Designing a small binder for a DUF1579 domain-containing protein

This site poses a mixed chemical problem. Its strands display aromatic and aliphatic side chains, while its glycine-rich loops expose polar backbone and a few acids. A binder must cover the greasy surface without stranding polar groups away from both water and a partner.

The target is a DUF1579 domain-containing protein from Nonomuraea, possibly just one domain of it: MHAGDEFTPPRPDPALRRLDFLVGTWSLTGQFDSTGETGAELRGTATFRWLPGGFFLVHHWSRTFHLDGHLVQDIGYEFYDYIPETDAYRSHFFTNLGGYDETGNKYLGHFDGPELVLIGPVRTTSRPHPDGTITQHTDLPAGPGQWIPWLHTQLHRTG

The starting binder has 63 residues, forming two helices joined by a loop: MEKSSSEEEIKKAIKFIIKFIKEWTKKIKSNSDDEEFRKLFKKALNFLERILKYLINQLLEMQ

Co-folded model of the target and the binder:
């Protein structure tokens, strides 16, 4: 045994447990905000499950947008982890719509009280409610430090 | 049985997205000097353009 060789197996950071409110199977309903173009709605399903080992929360969605009578199917995966050095949550996502971009497929964020706020290509805010639902708001940038509403969704647990 | 959208329906969706992007960009304040905002705007634009490019590819595959 070499002096100073002490092995501690890596363990998930305890801060990852704050993401536990997402875990489950959900139905989604959403509507584009009235301040933007209306005539589109979102419906679908999502699952959030811990990858074995507990280091990554895996988000899988299958949803449809109705864009002025045309149906677009968006299917994707998103992986959450945690950066202890900055006390930040991080995600990477991938979608069948394509167009992977090293900076545009990543989110960083933190909790603001009970709300998980993530900023990447857009800003998303996820809030759990006492009735077991989750609301999500998605905002587009409109200036330095300025955001306008784009999309809001509700997640209703189905399993 | 579900039915694929017609070429005309896809063209309408393309126009919808283009109009939405145009209206969004009009709401942006004219302070163009902020580098952090410019990076964020580019990411958001590219994100929205994925939908547009997807629709254009659907249209091209019908031809």
């Amino acid at each position: 045994m070499h002096a100073g060789d002490e092995f501690t197996p890596p363990r998930p950071d305890p801060a990852l447990r704050r993401l536990d409110f997402l875990v489950g199977t959900w139905s989604l309903t959403g509507q584009f905000d009235s301040t933007g173009e209306t005539g589109a709605e979102l419906r679908g399903t999502a699952t959030f499950r811990w990858l074995p080992g507990g280091f990554f929360l895996v988000h899988h969605w299958s949803r449809t947008f109705h864009l002025d009578g045309h149906l677009v199917q968006d299917i994707g995966y998103e992986f959450y982890d945690y950066i202890p050095e900055t006390d930040a949550y991080r995600s990477h996502f991938f979608t069948n719509l394509g167009g992977y971009d090293e900076t545009g497929n990543k989110y960083l964020g933190h909790f603001d009280g009970p709300e998980l706020v993530l900023i990447g290509p857009v800003r998303t805010t996820s809030r759990p409610h006492p009735d077991g639902t989750i609301t999500q708001h998605t905002d587009l940038p409109a200036g330095p430090g300025q955001w306008i509403p784009w999309l809001h969704t509700q997640l209703h647990r189905t399993g | 049985m579900e039915k694929s959208s017609s070429e005309e329906e896809i063209k309408k969706a393309i126009k919808f997205i283009i109009k939405f992007i145009k209206e969004w960009t009009k709401k942006i304040k004219s302070n163009s000097d902020d580098e952090e905002f410019r990076k964020l705007f580019k990411k958001a634009l590219n994100f929205l353009e994925r939908i547009l490019k997807y629709l254009i590819n659907q249209l091209l595959e019908m031809q």

Every structure and binding effect here is computed, not measured. Each mutant is made from, and compared with, the best design so far, called the incumbent. Edited residues belong to the binder, and the residues they contact belong to the target.

1. Problem: Give a verdict on Phe47His with Arg50Asp: is predicted binding tighter, looser or the same? Solution: Much looser, so the start remains the incumbent. On helix 2, Phe47 lies against Phe93, Pro121, Val122 and Trp150, while Arg50 hydrogen-bonds to Asn105 and the Gly99 backbone. The mutant cannot be placed reliably on the target. Swapping a long, positive donor for a short acid near the target's Asp101 is a plausible cause, but the edits are not separated.

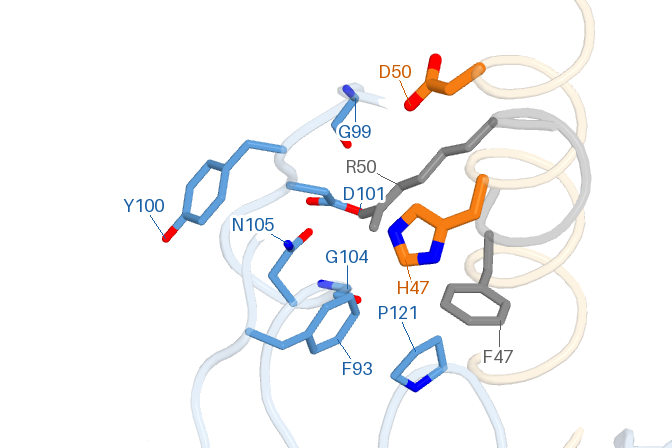
Phe47His and Arg50Asp are overlaid on the incumbent's pose near Phe93, Gly99, Asn105 and Pro121, with old side chains gray, new ones orange and target residues blue. These views use one predicted model apiece and draw its polar contacts as dashes; the discussion ignores those that don't recur across predictions.

2. Problem: Say what Phe20Ala with Arg50Met does to the modelled interaction. Solution: It loosens it, and neither edit is kept. Phe20 on helix 1 covers Leu140 and Trp150, whereas alanine only grazes Thr35. Met50 settles against Thr95, Leu97 and Gly98 but cannot supply arginine's hydrogen bonds. A new hydrogen bond from binder Asn46 to target Asp101 apparently does not repay these losses.

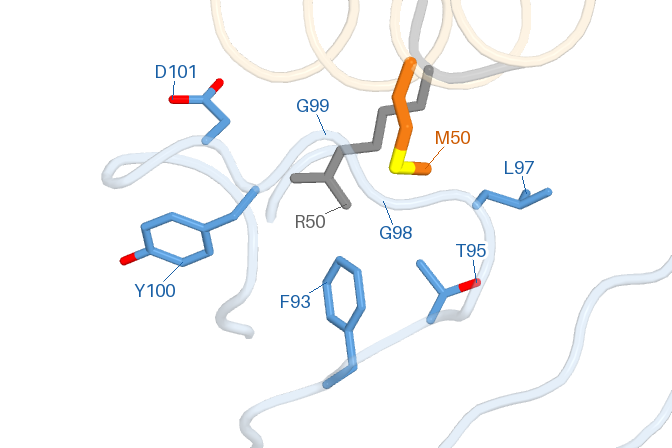
Arg50Met is shown with target Thr95, Leu97, Gly98 and Gly99.

3. Problem: After Lys12Arg and Trp24Tyr, how well is this binder expected to bind? Solution: Probably better than before, and the mutant becomes the incumbent. Both positions are on helix 1. Lys12 hardly reaches Asp68, but arginine forms a salt bridge with it. Tyr24 gives up tryptophan's packing on Pro141, yet still covers Leu140 and Ile148 and hydrogen-bonds to the Pro141 backbone. Either the charge pair or the smaller ring could account for the gain.

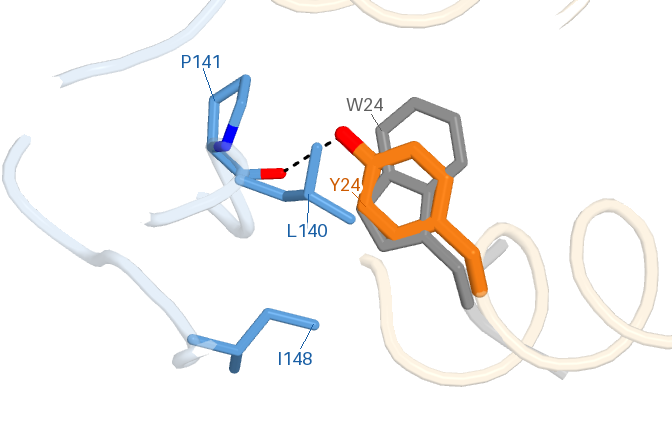
Trp24Tyr is shown with target Leu140, Pro141 and Ile148.

4. Problem: Do Phe16Pro and Leu55Asn make predicted binding tighter, looser or the same? Solution: Looser, so the incumbent stays. Phe16 on helix 1 rests on Glu37, Leu67 and Asp68, while proline merely brushes Thr38. Asn55 on helix 2 sits closer against Leu67 than leucine does. Proline lacks the backbone NH a helix needs, which may explain why binder Ile10 and Ala13 also leave target His70.

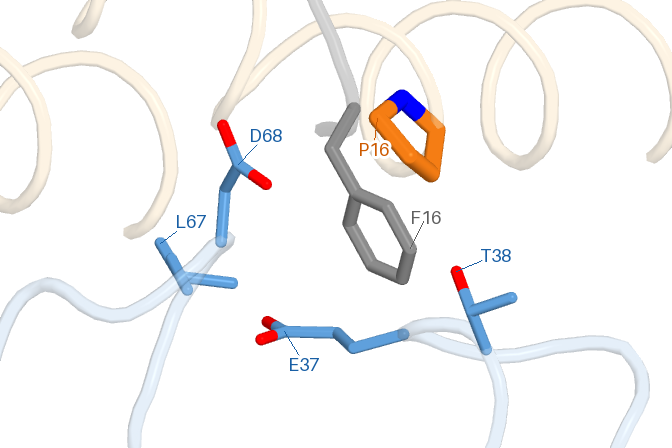
Phe16Pro is shown with target Glu37, Thr38, Leu67 and Asp68.

5. Problem: Say what Phe16Tyr with Ala44Val does to the computed interaction. Solution: It loosens it greatly, and both edits are dropped. Tyr16 keeps Glu37 and Leu67 but loses Asp68. Val44 on helix 2 touches Pro141, as alanine does. Nearby, binder Phe47 loses target Val122 and binder Leu48 loses target Trp150, so the branched valine may be wedging the helix away.

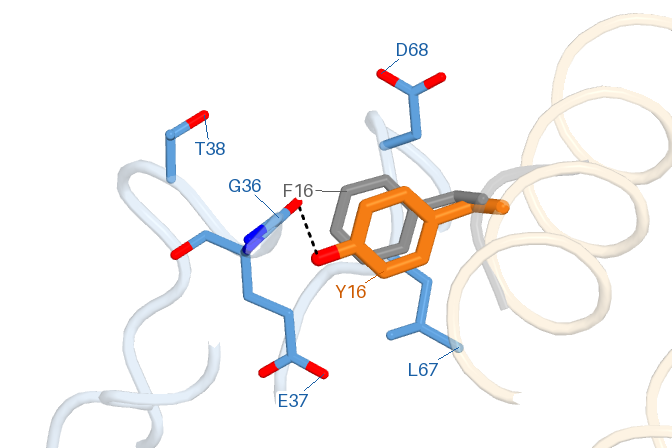
Phe16Tyr is shown with target Glu37, Leu67 and Asp68.

6. Problem: After Ile10Ala and Phe16Thr, how well is this binder predicted to bind? Solution: Probably far less well, leaving the incumbent in place. Ala10 on helix 1 still meets His70, but Thr16 surrenders the ring's packing and just skims Asp68. Binder Glu9 and Arg12 pick up contacts nearby. These modest shifts do not explain so large a loss.

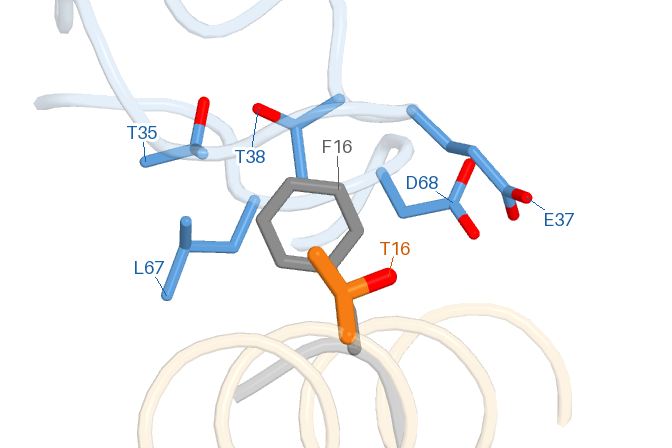
Phe16Thr is shown with target Glu37, Leu67 and Asp68.

7. Problem: Give a verdict on the predicted binding of Ala13Ser with Ile28Met. Solution: Much looser, and neither edit survives. Ser13 on helix 1 keeps alanine's contacts with Leu67 and His70 and adds a hydrogen bond to the Leu67 backbone. Met28 in the loop lies on Ala142, like isoleucine. Binder Lys43 leaves target Thr103 and Gly104, but the contacts offer no clear cause.

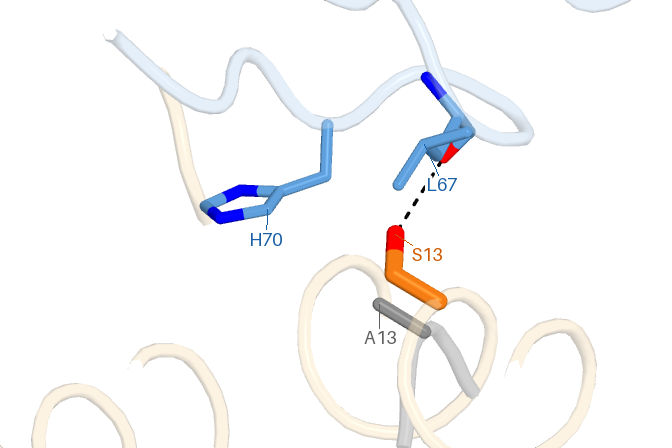
Ala13Ser is shown with target Leu67 and His70.

8. Problem: Say what Phe47Met with Gln58Thr does to the modelled interaction. Solution: It weakens it sharply, so the incumbent stands. Met47 retains Pro121, Val122 and Trp150 but loses Phe93, perhaps for want of a flat ring. Late in helix 2, Gln58 hydrogen-bonds to His70, whereas the shorter threonine finds no lasting partner. Either loss could matter.

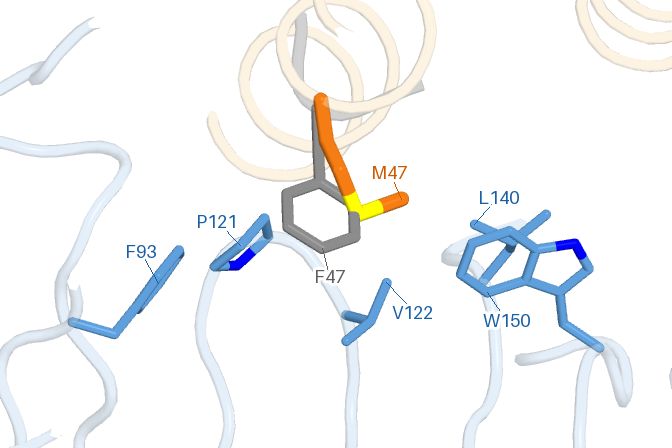
Phe47Met is shown with target Phe93, Pro121, Val122 and Trp150.

9. Problem: After Tyr24His and Arg50Lys, how well is this binder expected to bind? Solution: Probably far less well, and the edits are discarded. His24 preserves tyrosine's contacts and adds packing on Pro141. Lys50 still hydrogen-bonds to Gly99 and Asn105 but no longer lies against Gly99, and binder Phe47 slips off target Phe93. Matching the hydrogen bonds seems insufficient, possibly because the surfaces of the larger side chains also count.

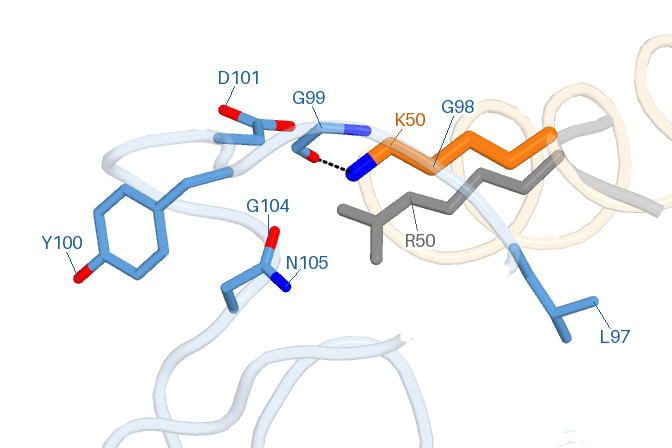
Arg50Lys is shown with target Gly99, Gly104 and Asn105.

10. Problem: With Phe20Lys and Leu55Trp, is predicted binding tighter, looser or the same? Solution: Much looser, so the incumbent stays. Phe20 contacts Ser34, Leu140 and Trp150, while Leu55 only skirts Leu67, His70 and Val72. No dependable complex emerges for the mutant. Lysine would bring charge onto a greasy patch, though the bulky tryptophan might also interfere.

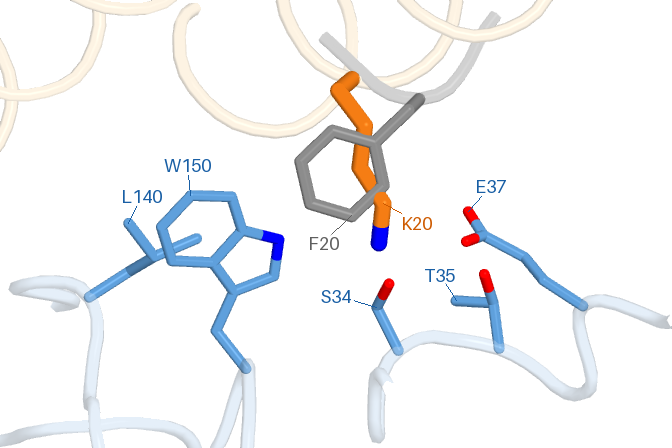
Phe20Lys is overlaid on the incumbent's pose near target Ser34, Leu140 and Trp150.

11. Problem: Say what Asp34Ala with Lys43Glu does to the computed interaction. Solution: It loosens it severely, and neither edit is kept. Asp34 in the loop touches Pro144, and Lys43 on helix 2 lies along Thr103, Gly104 and Pro121. The mutant's position on the target is uncertain. Glutamate may be repelled by the target's Asp101, or losing aspartate may unsettle the binder's loop.

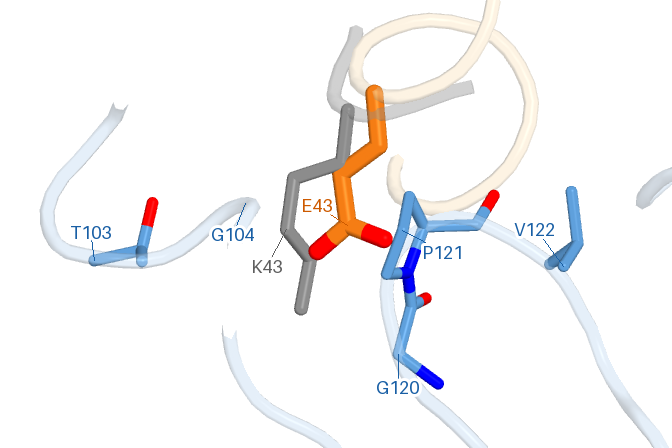
Lys43Glu is overlaid on the incumbent's pose near target Thr103, Gly104 and Pro121.

12. Problem: After Phe16Thr and Arg50Ala, how well is this binder predicted to bind? Solution: Probably less well, leaving the incumbent unchanged. This time Thr16 rests on Leu67 and hydrogen-bonds to Asp68. Ala50 scarcely reaches Leu97, Gly98 and Gly99, and arginine's hydrogen bonds disappear. Leaving that loop without a donor probably contributes, though the threonine may share the blame.

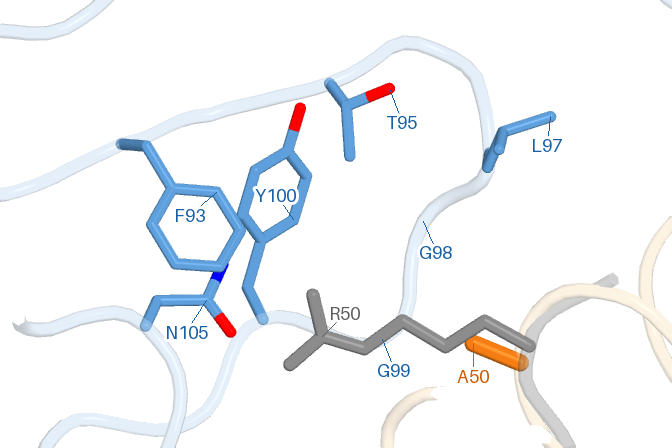
Arg50Ala is shown with target Leu97, Gly98, Gly99 and Asn105.

13. Problem: Give a verdict on the predicted binding of Ile28Val with Leu40Gln. Solution: Tighter, and this mutant becomes the incumbent. Val28 keeps the loop's contact with Ala142. On helix 2, Gln40 retains leucine's packing on Pro141 and Trp147 and adds hydrogen bonds to the backbone of Gly120 and Pro121. An amide that satisfies exposed backbone without sacrificing packing is the likelier source of the gain, though valine's share is untested.

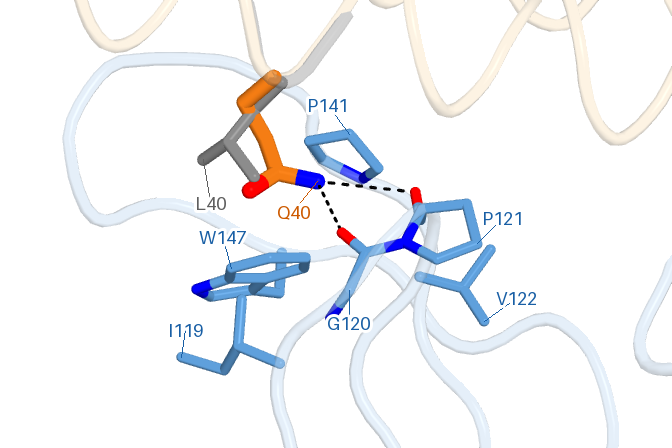
Leu40Gln is shown with target Gly120, Pro121, Pro141 and Trp147.

14. Problem: Say what Thr25Ile with Lys43Leu does to the modelled interaction. Solution: Nothing notable; the interaction holds, and so does the incumbent. Position 25 on helix 1 has no persistent partner with either side chain. Leu43 lies on Thr103 and Pro121 just as lysine does, suggesting that this contact uses the hydrocarbon chain rather than the charge.

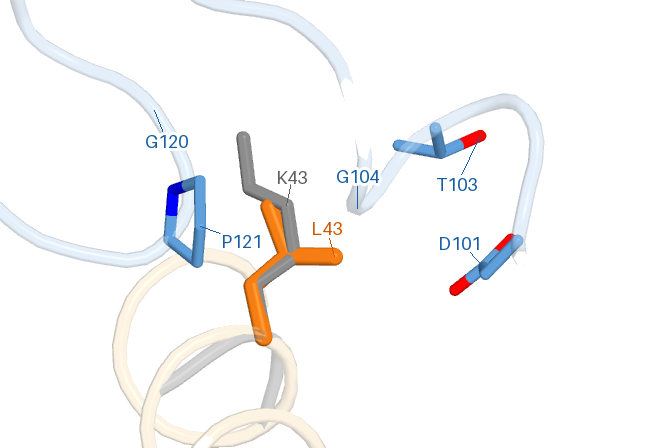
Lys43Leu is shown with target Thr103 and Pro121.

15. Problem: After Ile10Ala and Asn57Arg, how well is this binder expected to bind? Solution: Probably about as well as before, so nothing is carried forward. Ala10 retains only a glancing contact with His70, and position 57 on helix 2 engages the target neither before nor after. Isoleucine's packing at this edge appears dispensable in this incumbent.

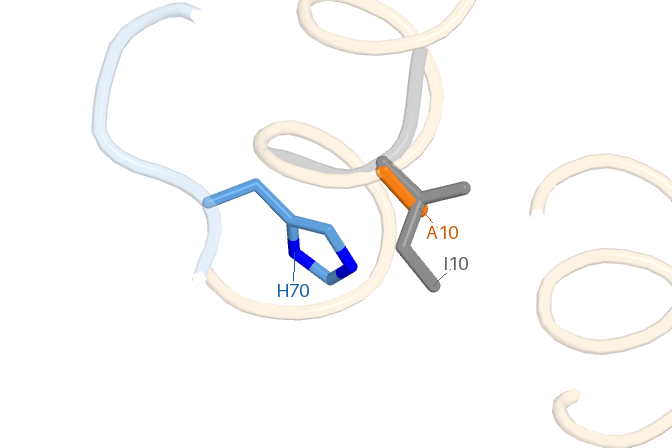
Ile10Ala is shown with target His70.

16. Problem: Do Ile10Ala and Phe47His make predicted binding tighter, looser or the same? Solution: About the same, and the incumbent stays. Ala10 again withdraws from His70, which binder Glu9 now contacts. His47 loses Val122 but keeps Phe93, Pro121 and Trp150, so a more polar ring seems able to serve. This casts suspicion on Arg50Asp in the first mutant, although the incumbent has since changed.

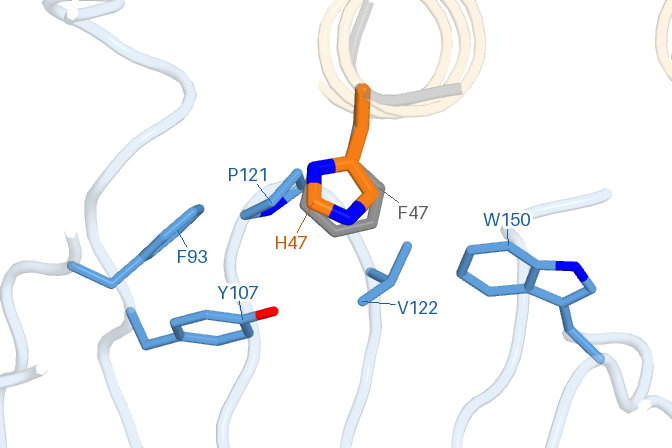
Phe47His is shown with target Phe93, Pro121, Val122 and Trp150.

17. Problem: Say what Glu2Ser with Phe16Ser does to the computed interaction. Solution: Very little, and neither edit is adopted. Position 2, in the N-terminal tail, makes no lasting contact either way. Ser16 trades the ring's packing on Leu67 and Asp68 for light touches, while binder Arg12 settles onto target Asp68. The earlier losses involving position 16 therefore need not mean that its ring is essential.

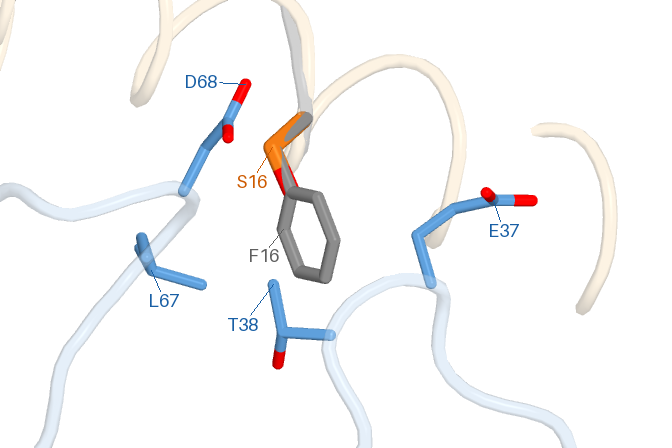
Phe16Ser is shown with target Glu37, Leu67 and Asp68.

18. Problem: After Glu9Asn and Lys43Leu, how well is this binder predicted to bind? Solution: Probably about as well as before, so the incumbent remains. Position 9 on helix 1 only brushes His70, whether acid or amide. Leu43 again reproduces lysine's contacts with Thr103 and Pro121, further suggesting that positive charge is optional here.

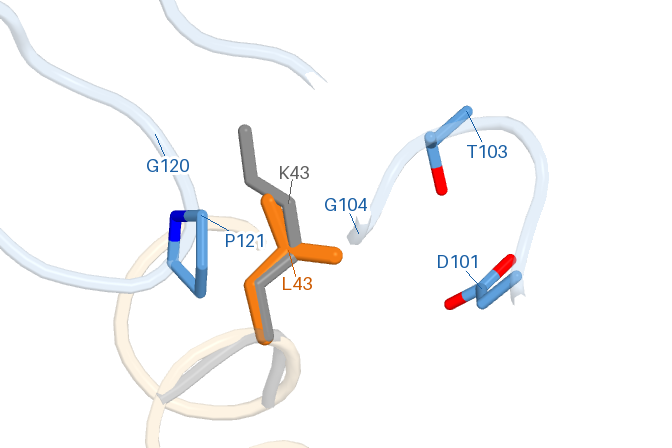
Lys43Leu is shown with target Thr103, Gly104 and Pro121.

The best design is mutant 13, which carries Lys12Arg, Trp24Tyr, Ile28Val and Leu40Gln. It has a confidently modelled interface and is predicted to bind far better than the start.

Its sequence is: MEKSSSEEEIKRAIKFIIKFIKEYTKKVKSNSDDEEFRKQFKKALNFLERILKYLINQLLEMQ

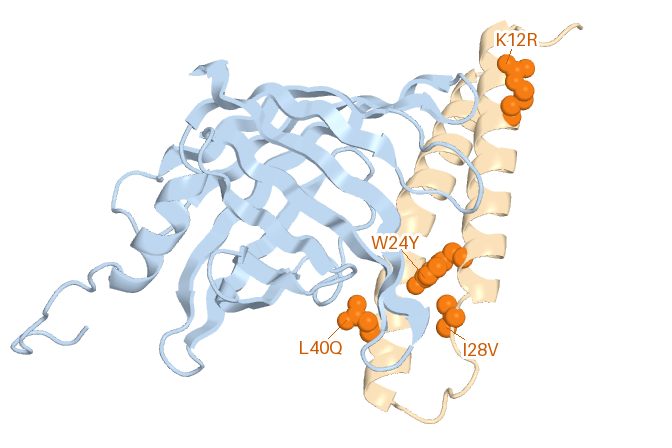
The final complex is shown with the target pale blue, the binder pale orange and the side chains that differ from the start as orange spheres.

What does this target want from a binder? The predictions favor nonpolar cover for its Leu140 and Trp150, supplied by binder Phe20 and Leu48, and a ring at binder position 47, phenylalanine or histidine, against its Phe93 and Pro121. Along the target's stretch from Pro141 to Pro144, they favor binder Tyr24 as a hydrogen-bonding aromatic, Val28 and Phe37 for packing, a small Ala44, and a backbone hydrogen bond from Lys29.

They also favor long polar side chains that reach the target's polar groups: Gln40 for the backbone of Gly120 and Pro121, Arg50 for Gly99, Gly104 and Asn105, and Gln58 for His70. Arg12 can pair with target Asp68, though only in some models. Binder position 43 accepts lysine or leucine, and positions 10 and 16 tolerate alanine and serine, respectively, in the final design.

The predictions argue against replacing Arg50, shrinking or charging Phe20, placing acids at binder positions 43 or 50, and putting proline within helix 1. Because every edit is tested with a partner, these preferences remain inferences.